# A helical minibinder for an Azonexaceae HPt domain-containing protein

The starting design is a 63-residue, three-helix minibinder that lies against a largely helical face of an HPt domain-containing protein from Azonexaceae. All structures and outcomes here are model predictions, and none comes from an experiment.

Target sequence: MSVPHSLDGFDVMGAVERMLGQPLLWWQAVGLFVEHYADWEQSWRGTIGDDAEERKRVHAIRSAAANVGAGRLAETAGALEDLLLGRLAGGQSVVPEDLRQRLGNDFRESWQAAATAWKENRLGPGGSA

Starting binder: MTKEEFIKKIKEIAENPGMSAAERFEELYKVIKEFAKENPGDKELRRLYKAFKTLYEMFKEDQ

A model of the two together, with the target as the first chain:
Amino acid sequence: MSVPHSLDGFDVMGAVERMLGQPLLWWQAVGLFVEHYADWEQSWRGTIGDDAEERKRVHAIRSAAANVGAGRLAETAGALEDLLLGRLAGGQSVVPEDLRQRLGNDFRESWQAAATAWKENRLGPGGSA
Amino acid sequence: MTKEEFIKKIKEIAENPGMSAAERFEELYKVIKEFAKENPGDKELRRLYKAFKTLYEMFKEDQ
């Protein structure tokens, strides 16, 4: 098993540093991101129209992306979450459609890069198939 | 547990071929949680614990 030292779209050094400098800890977080969040985009799009539910999904990906080092995904999700929180607080801001398009693109790019790397470097029963 | 023992334990879990990725993550979370409780003043360890807690709770929420 080898843990990649770089991954497109990820601040690997920063994420590893935040995890006590342990690449193996970062790599396990990446594995959960790949396996747990595979259907996140479909789930998220199903909540559009319900600001409270959409905010929960966007918060989830914002937090996961920040933890694994997918900085652009985290930033885009953060922008959308902030707008949704403002709307839930009674504000009149409108969510730009291109922001949601950008979030979907950022998710697919980050998830695909992580999934490819994880598949190529898997360990144990979850990786043997 | 010492930091050396902690690092050894997380490597054993992360490299265990008999566990799935979800099982390894869950075990790592438990060990990190216990070690953070033993070392409440360690800011770096608290940051690690919070990162794994967030990922773990979202994982359990979607089950």

Binder helix 1 covers target L20, Q22, L24 and L25, while helix 2 meets target L25, Q28 and L32. Helix 3 runs from target R18 and M19 past N67 to H36, which also forms a hydrogen bond with binder D62. Each round modifies the working design, meaning the best one so far, and is judged against it.

## The first binder loop and the patch around target L25

Round 1 makes the substitution P17E, which is predicted to be neutral. Neither proline nor glutamate holds a lasting contact with the target from this loop between helices 1 and 2. The working design keeps P17.

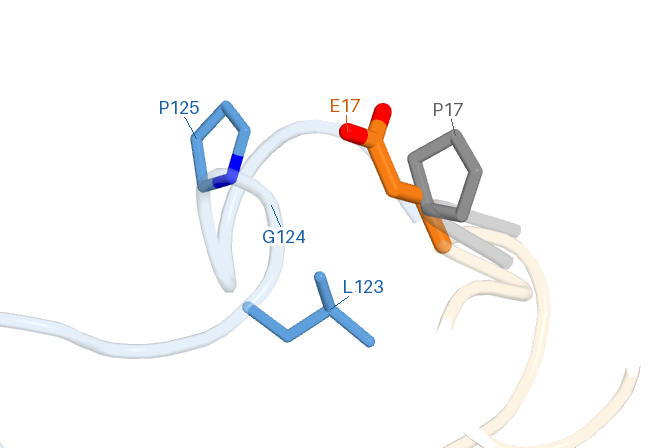
P17E near target L123, G124 and P125, with the old side chain in gray, the new one in orange and target residues in blue. These views use one predicted model apiece and draw its polar contacts as dashes; the discussion ignores those that don't recur across predictions.

In round 2, I10Y leaves predicted binding about the same and is not adopted. The helix 1 isoleucine touches target L25; tyrosine also reaches target L24 and hydrogen-bonds to target Q22. Binder K11 and L28 lose their respective contacts with target L24 and L25, which may cancel the gain.

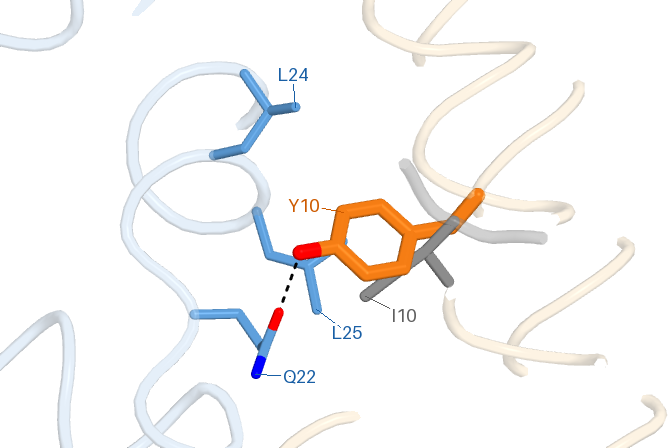
I10Y with target Q22, L24 and L25.

Round 3 tries F52R, and the result is a poorer predicted binder. On helix 3, phenylalanine rests against target M19 and L25, whereas arginine makes hydrogen bonds to target Q28 and the backbone of target L25. These probably do not repay the cost of replacing a hydrophobic ring with a charge in a greasy patch. F52 stays.

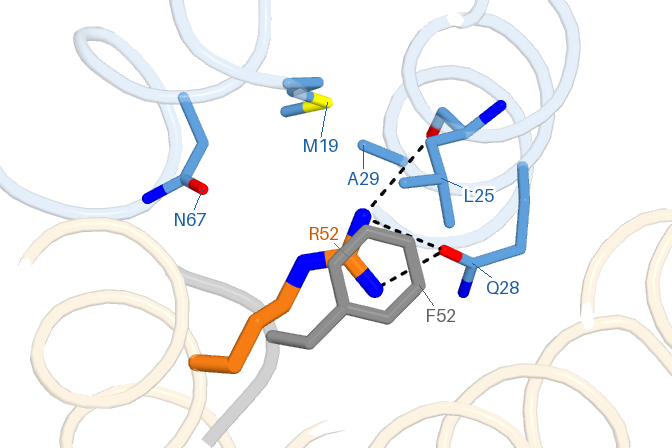
F52R among target M19, L25, Q28, A29 and N67.

Round 4 combines E44D, L48V and L55V, and is predicted to bind far more weakly. All three shorten helix 3 side chains. Position 44 remains marginal, V48 no longer reaches target L25, and V55 exchanges target A29, A64 and N67 for L32 as the binder shifts. Lost leucine reach is a plausible cause, though no single substitution can be blamed. The set is dropped.

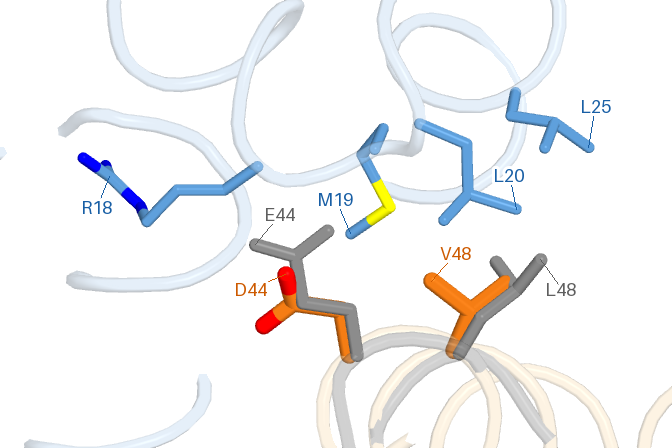
L48V and E44D by target R18, M19, L20 and L25, with the old binder laid onto the new pose.

## Around target L24 and N67

A14T, in round 5, is expected to hurt. Alanine on helix 1 fits against target L24 and Q28, but threonine retains only Q28, and the neighboring binder E15 also parts from target L24. The branched side chain may be too bulky here, or less comfortable in a helix. A14 is retained.

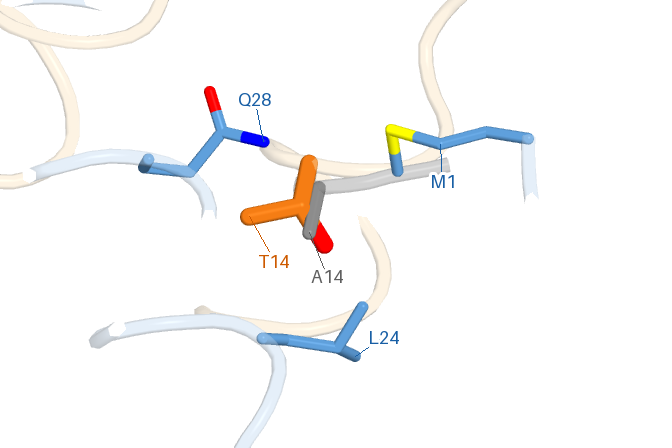
A14T with target M1, L24 and Q28.

Round 6 brings E15N, A51V and F59L, which together are predicted to be beneficial. N15 only grazes target L24, where glutamate was in firm contact. V51 leans on target N67 in place of alanine's backbone hydrogen bond, and L59 still covers target L32 and H36 but gives up a backbone hydrogen bond to the latter. Better packing at 51 could contribute, although the contacts do not clearly explain the gain. All three enter the working design.

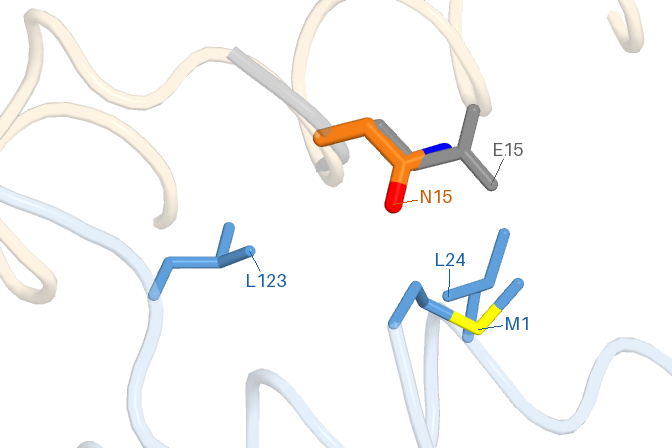
E15N near target M1, L24 and L123.

## Helix 3, from target R18 to A60

With P17E, R47Q and M58G, round 7 is expected to give a weaker binder. Q47 stays against target R18 but loses arginine's salt bridge to target E17. Glycine removes methionine's packing with target A60, S63 and A64, and tends to loosen helices. Since P17E changed little alone, the helix 3 substitutions are the likelier causes. None is kept.

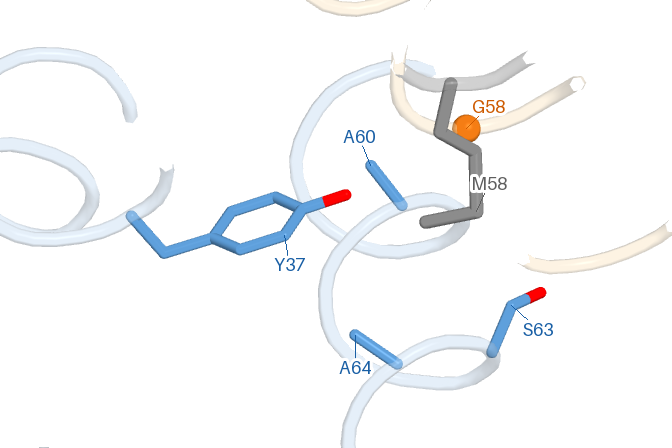
M58G with target Y37, A60, S63 and A64.

Round 8 tests L45V, V51T and M58R, a set predicted to be strongly deleterious. The contacts alone do not show why: V45 gains target L20, T51 still meets target N67, and R58 forms hydrogen bonds with target H36 and H59. Partly burying polar groups where valine and methionine sat may be costly. The working design is unchanged.

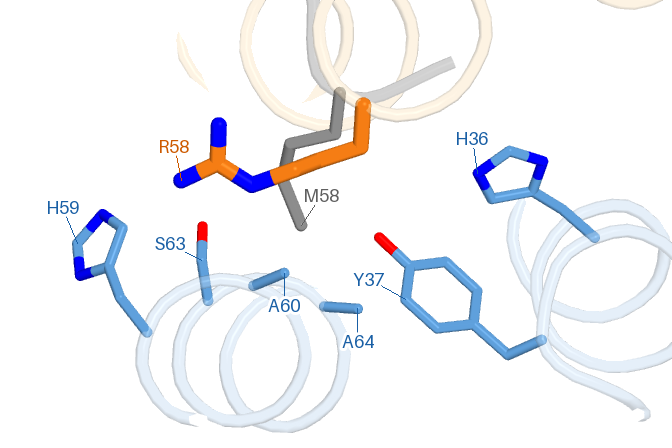
M58R among target H36, Y37, H59, A60, S63 and A64.

R47E, V51T and M58I make round 9 a much poorer predicted binder, and are discarded. E47 loses contact with both target E17 and R18, perhaps repelled by the former. T51 remains on target N67, while I58 touches target Y37 and A60 but leaves S63 and A64. V51T is shared with the previous round, which makes it suspect, but it is never tested alone.

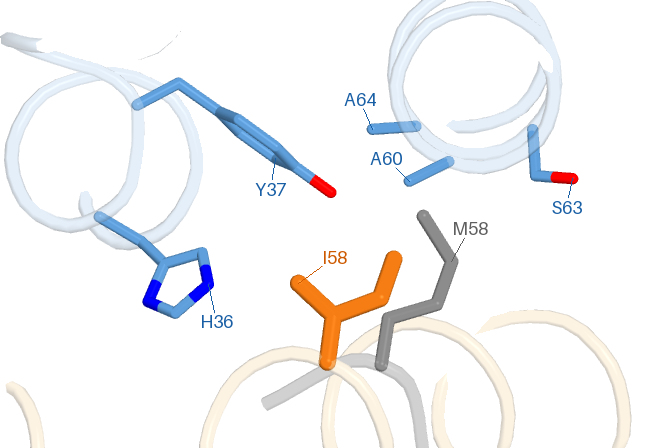
M58I with target H36, Y37, A60, S63 and A64.

## The center of the interface and the residues behind it

Round 10 introduces I32V, and the design is predicted to bind more tightly. This helix 2 isoleucine only brushes target L25, and valine has no stable target contact. The gains appear elsewhere: binder F6 reaches target L25, binder A21 meets target E35, and binder F25 meets target A29. A smaller side chain may let the helices settle more closely onto the target. V32 is carried forward.

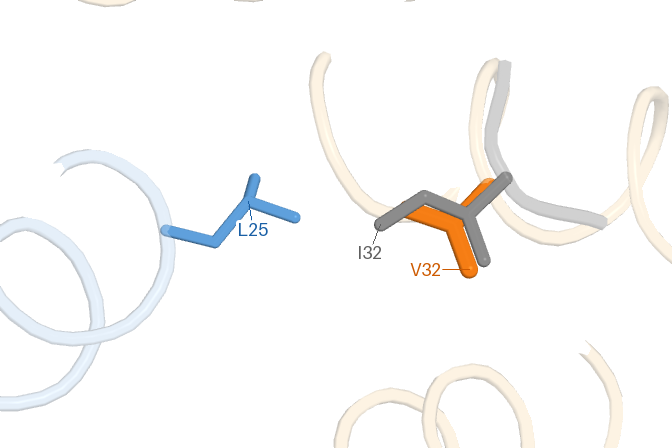
I32V beside target L25.

In round 11, L28F is expected to hurt a great deal. Leucine on helix 2 spans target L25 and Q28, while phenylalanine touches only Q28. Binder R24 also loses its hydrogen bond to target Q28, and binder F25 and L59 separate from target A29 and L32, respectively. The ring seems too large for this central spot, so L28 stays.

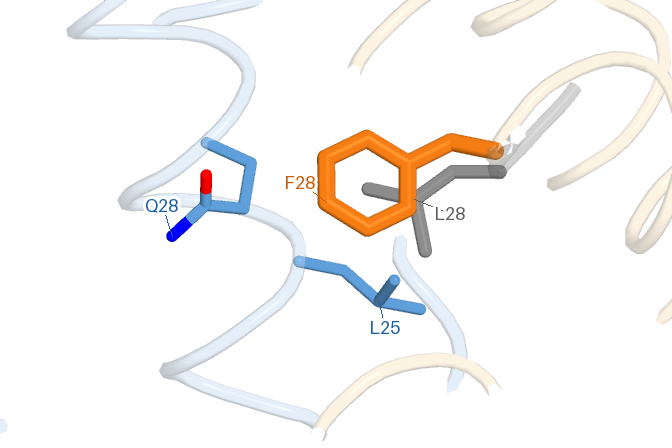
L28F with target L25 and Q28.

Round 12 joins I10V, F52Y and T54D, yielding a better predicted binder. V10 touches target L24 as well as L25, position 54 stays at the fringe near target S63 and N67, and binder V51 picks up target M19. Y52 keeps the ring against target L25 and adds a hydrogen bond to its backbone. Arginine made that bond in round 3 without the packing, so retaining the ring may matter, though tyrosine's share of the gain is not isolated. The working design takes all three.

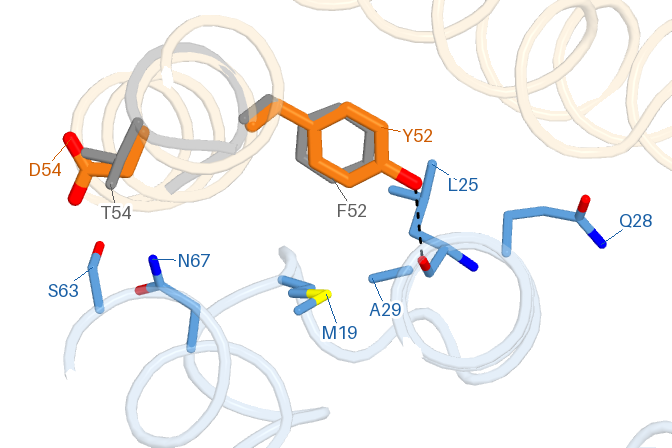
F52Y and T54D among target M19, L25, Q28, A29, S63 and N67.

## The target's L20 loop and the binder's outer surface

I7L, in round 13, is predicted to make little difference. Both side chains lie against target Q22 from helix 1, as might be expected of similar hydrophobic residues. Binder K3 loses contact with target L20 at no evident cost. I7 remains.

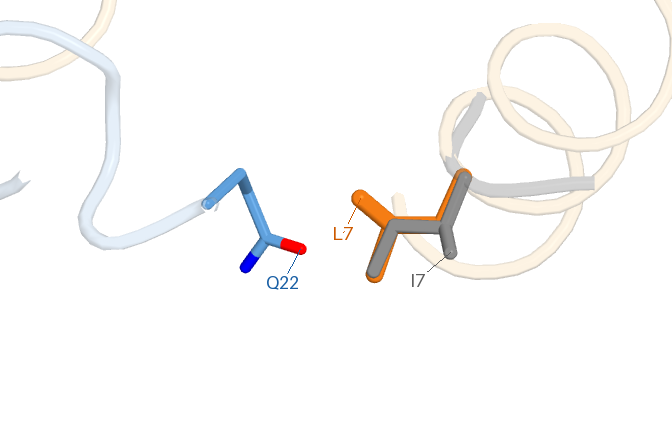
I7L beside target Q22.

Round 14 makes E38Q, with a neutral predicted effect. Neither residue engages the target from this helix 2 position, which probably explains why removing the charge matters so little. The substitution is not kept.

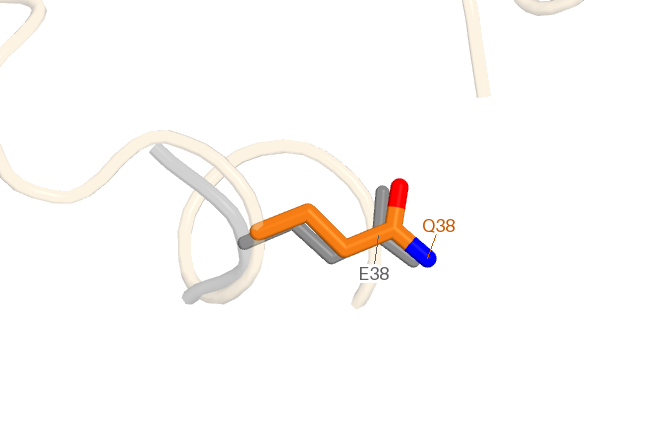
E38Q, with no target residue close enough to be drawn.

The round 15 design, carrying E44F, L48K and D62M, is expected to be a far weaker binder. F44 gains target L20, but K48 loses target M19 and L25. M62 spreads over target L32, E35 and H36 while giving up aspartate's hydrogen bond to H36. The binder shifts, rearranging the helix 1 contacts. A charge in leucine's hydrophobic seat is a likely contributor, although the other substitutions may share responsibility. All are rejected.

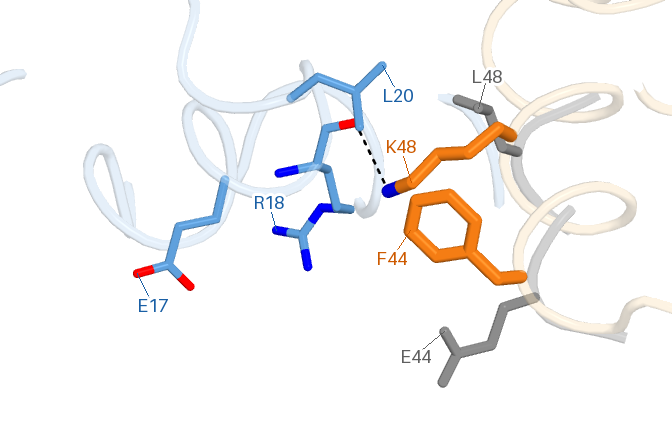
L48K and E44F by target E17, R18 and L20, with the old binder laid onto the new pose.

## The rim at target E35, A60 and L24

Round 16 tries A22T, which is expected to help. Alanine, early in helix 2, scarcely reaches target L32. Threonine sits against it and hydrogen-bonds to target E35 through both side chain and backbone, while binder A21 gains target G31 and W118. Having both a methyl and a hydroxyl appears to suit a site where a leucine adjoins a carboxylate. T22 joins the working design.

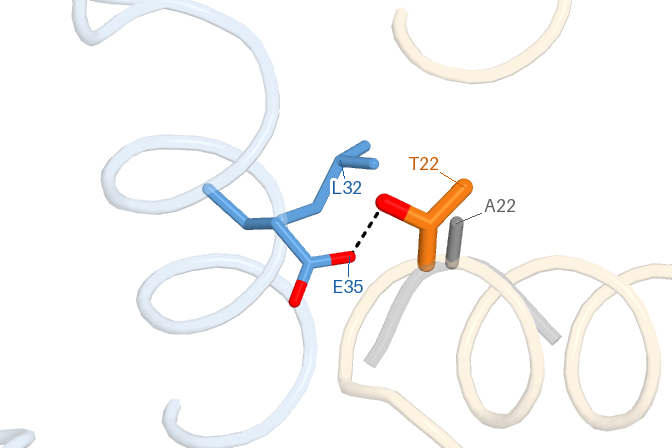
A22T with target L32 and E35.

With M58N in round 17, the design is predicted to bind about as tightly as before. Methionine lies along target H59, A60 and S63; asparagine keeps only A60 but bonds to its backbone, perhaps an even trade. Methionine thus looks dispensable, a reason not to blame rounds 7 to 9 simply on its removal. M58 stays.

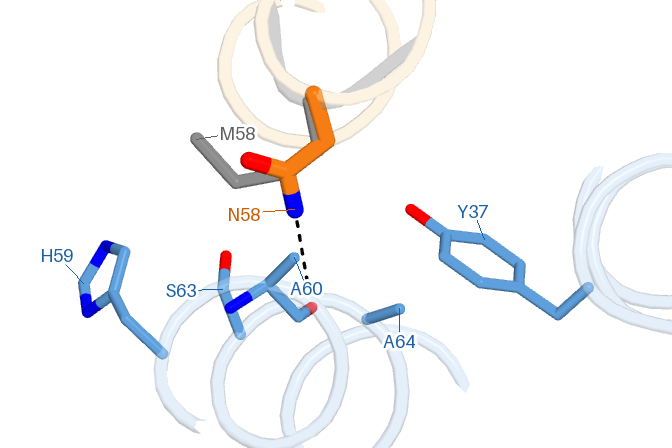
M58N among target Y37, H59, A60, S63 and A64.

Round 18 tests K11W, and it is predicted to be neutral. Tryptophan rests on target L24 as lysine does, so the larger helix 1 side chain finds no new partner. Binder R47 also comes close to the like charge of target R18. The working design keeps K11.

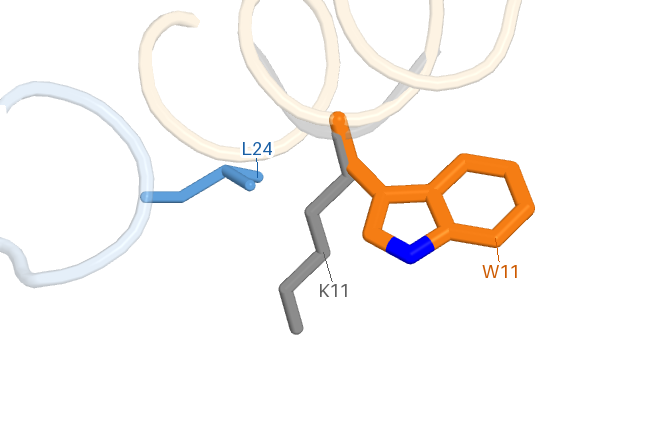
K11W beside target L24.

## The whole interface

The best design is the one from round 16, which is predicted to bind far more tightly than the start and has a confidently modelled interface. It carries I10V, E15N, A22T, I32V, A51V, F52Y, T54D and F59L.

Final binder: MTKEEFIKKVKEIANNPGMSATERFEELYKVVKEFAKENPGDKELRRLYKVYKDLYEMLKEDQ

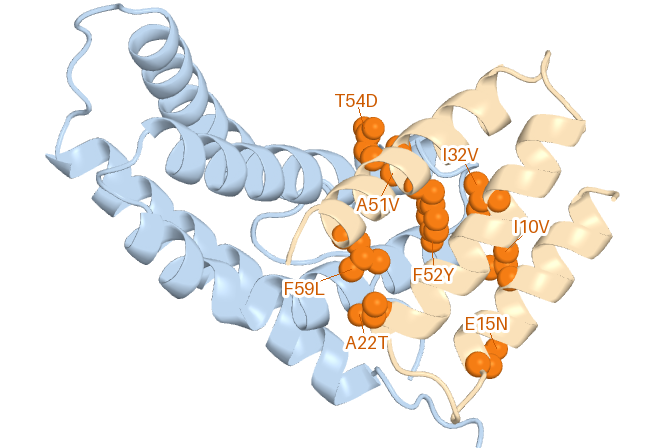
The final complex, with the target in pale blue, the binder in pale orange and side chains that differ from the start as orange spheres.

The predictions favor closely fitted hydrophobic side chains over target M19, L20, L24 and L25, supplied by binder F6, V10, L48, V51 and Y52. Binder F25 and L59 cover target L32, and binder L55 covers target A64 and N67. Single substitutions support leucine at binder position 28, alanine at 14, an aromatic ring at 52 and the smaller valine at 32, just behind the interface.

Polar groups are favored where they add a hydrogen bond while preserving packing. Binder T22 against target L32 and E35 is the clearest case, and binder Y52 on target L25 and D62 on target H36 show the same pattern. Binder positions 7, 11, 17, 38 and 58 each tolerate the single substitution tried.

The predictions argue against extra bulk at binder positions 14 and 28 and against arginine at 52. Less certainly, because the evidence comes from combined substitutions, they also disfavor shortening L48 or L55, placing lysine at 48 or threonine at 51, and removing the positive charge at 47.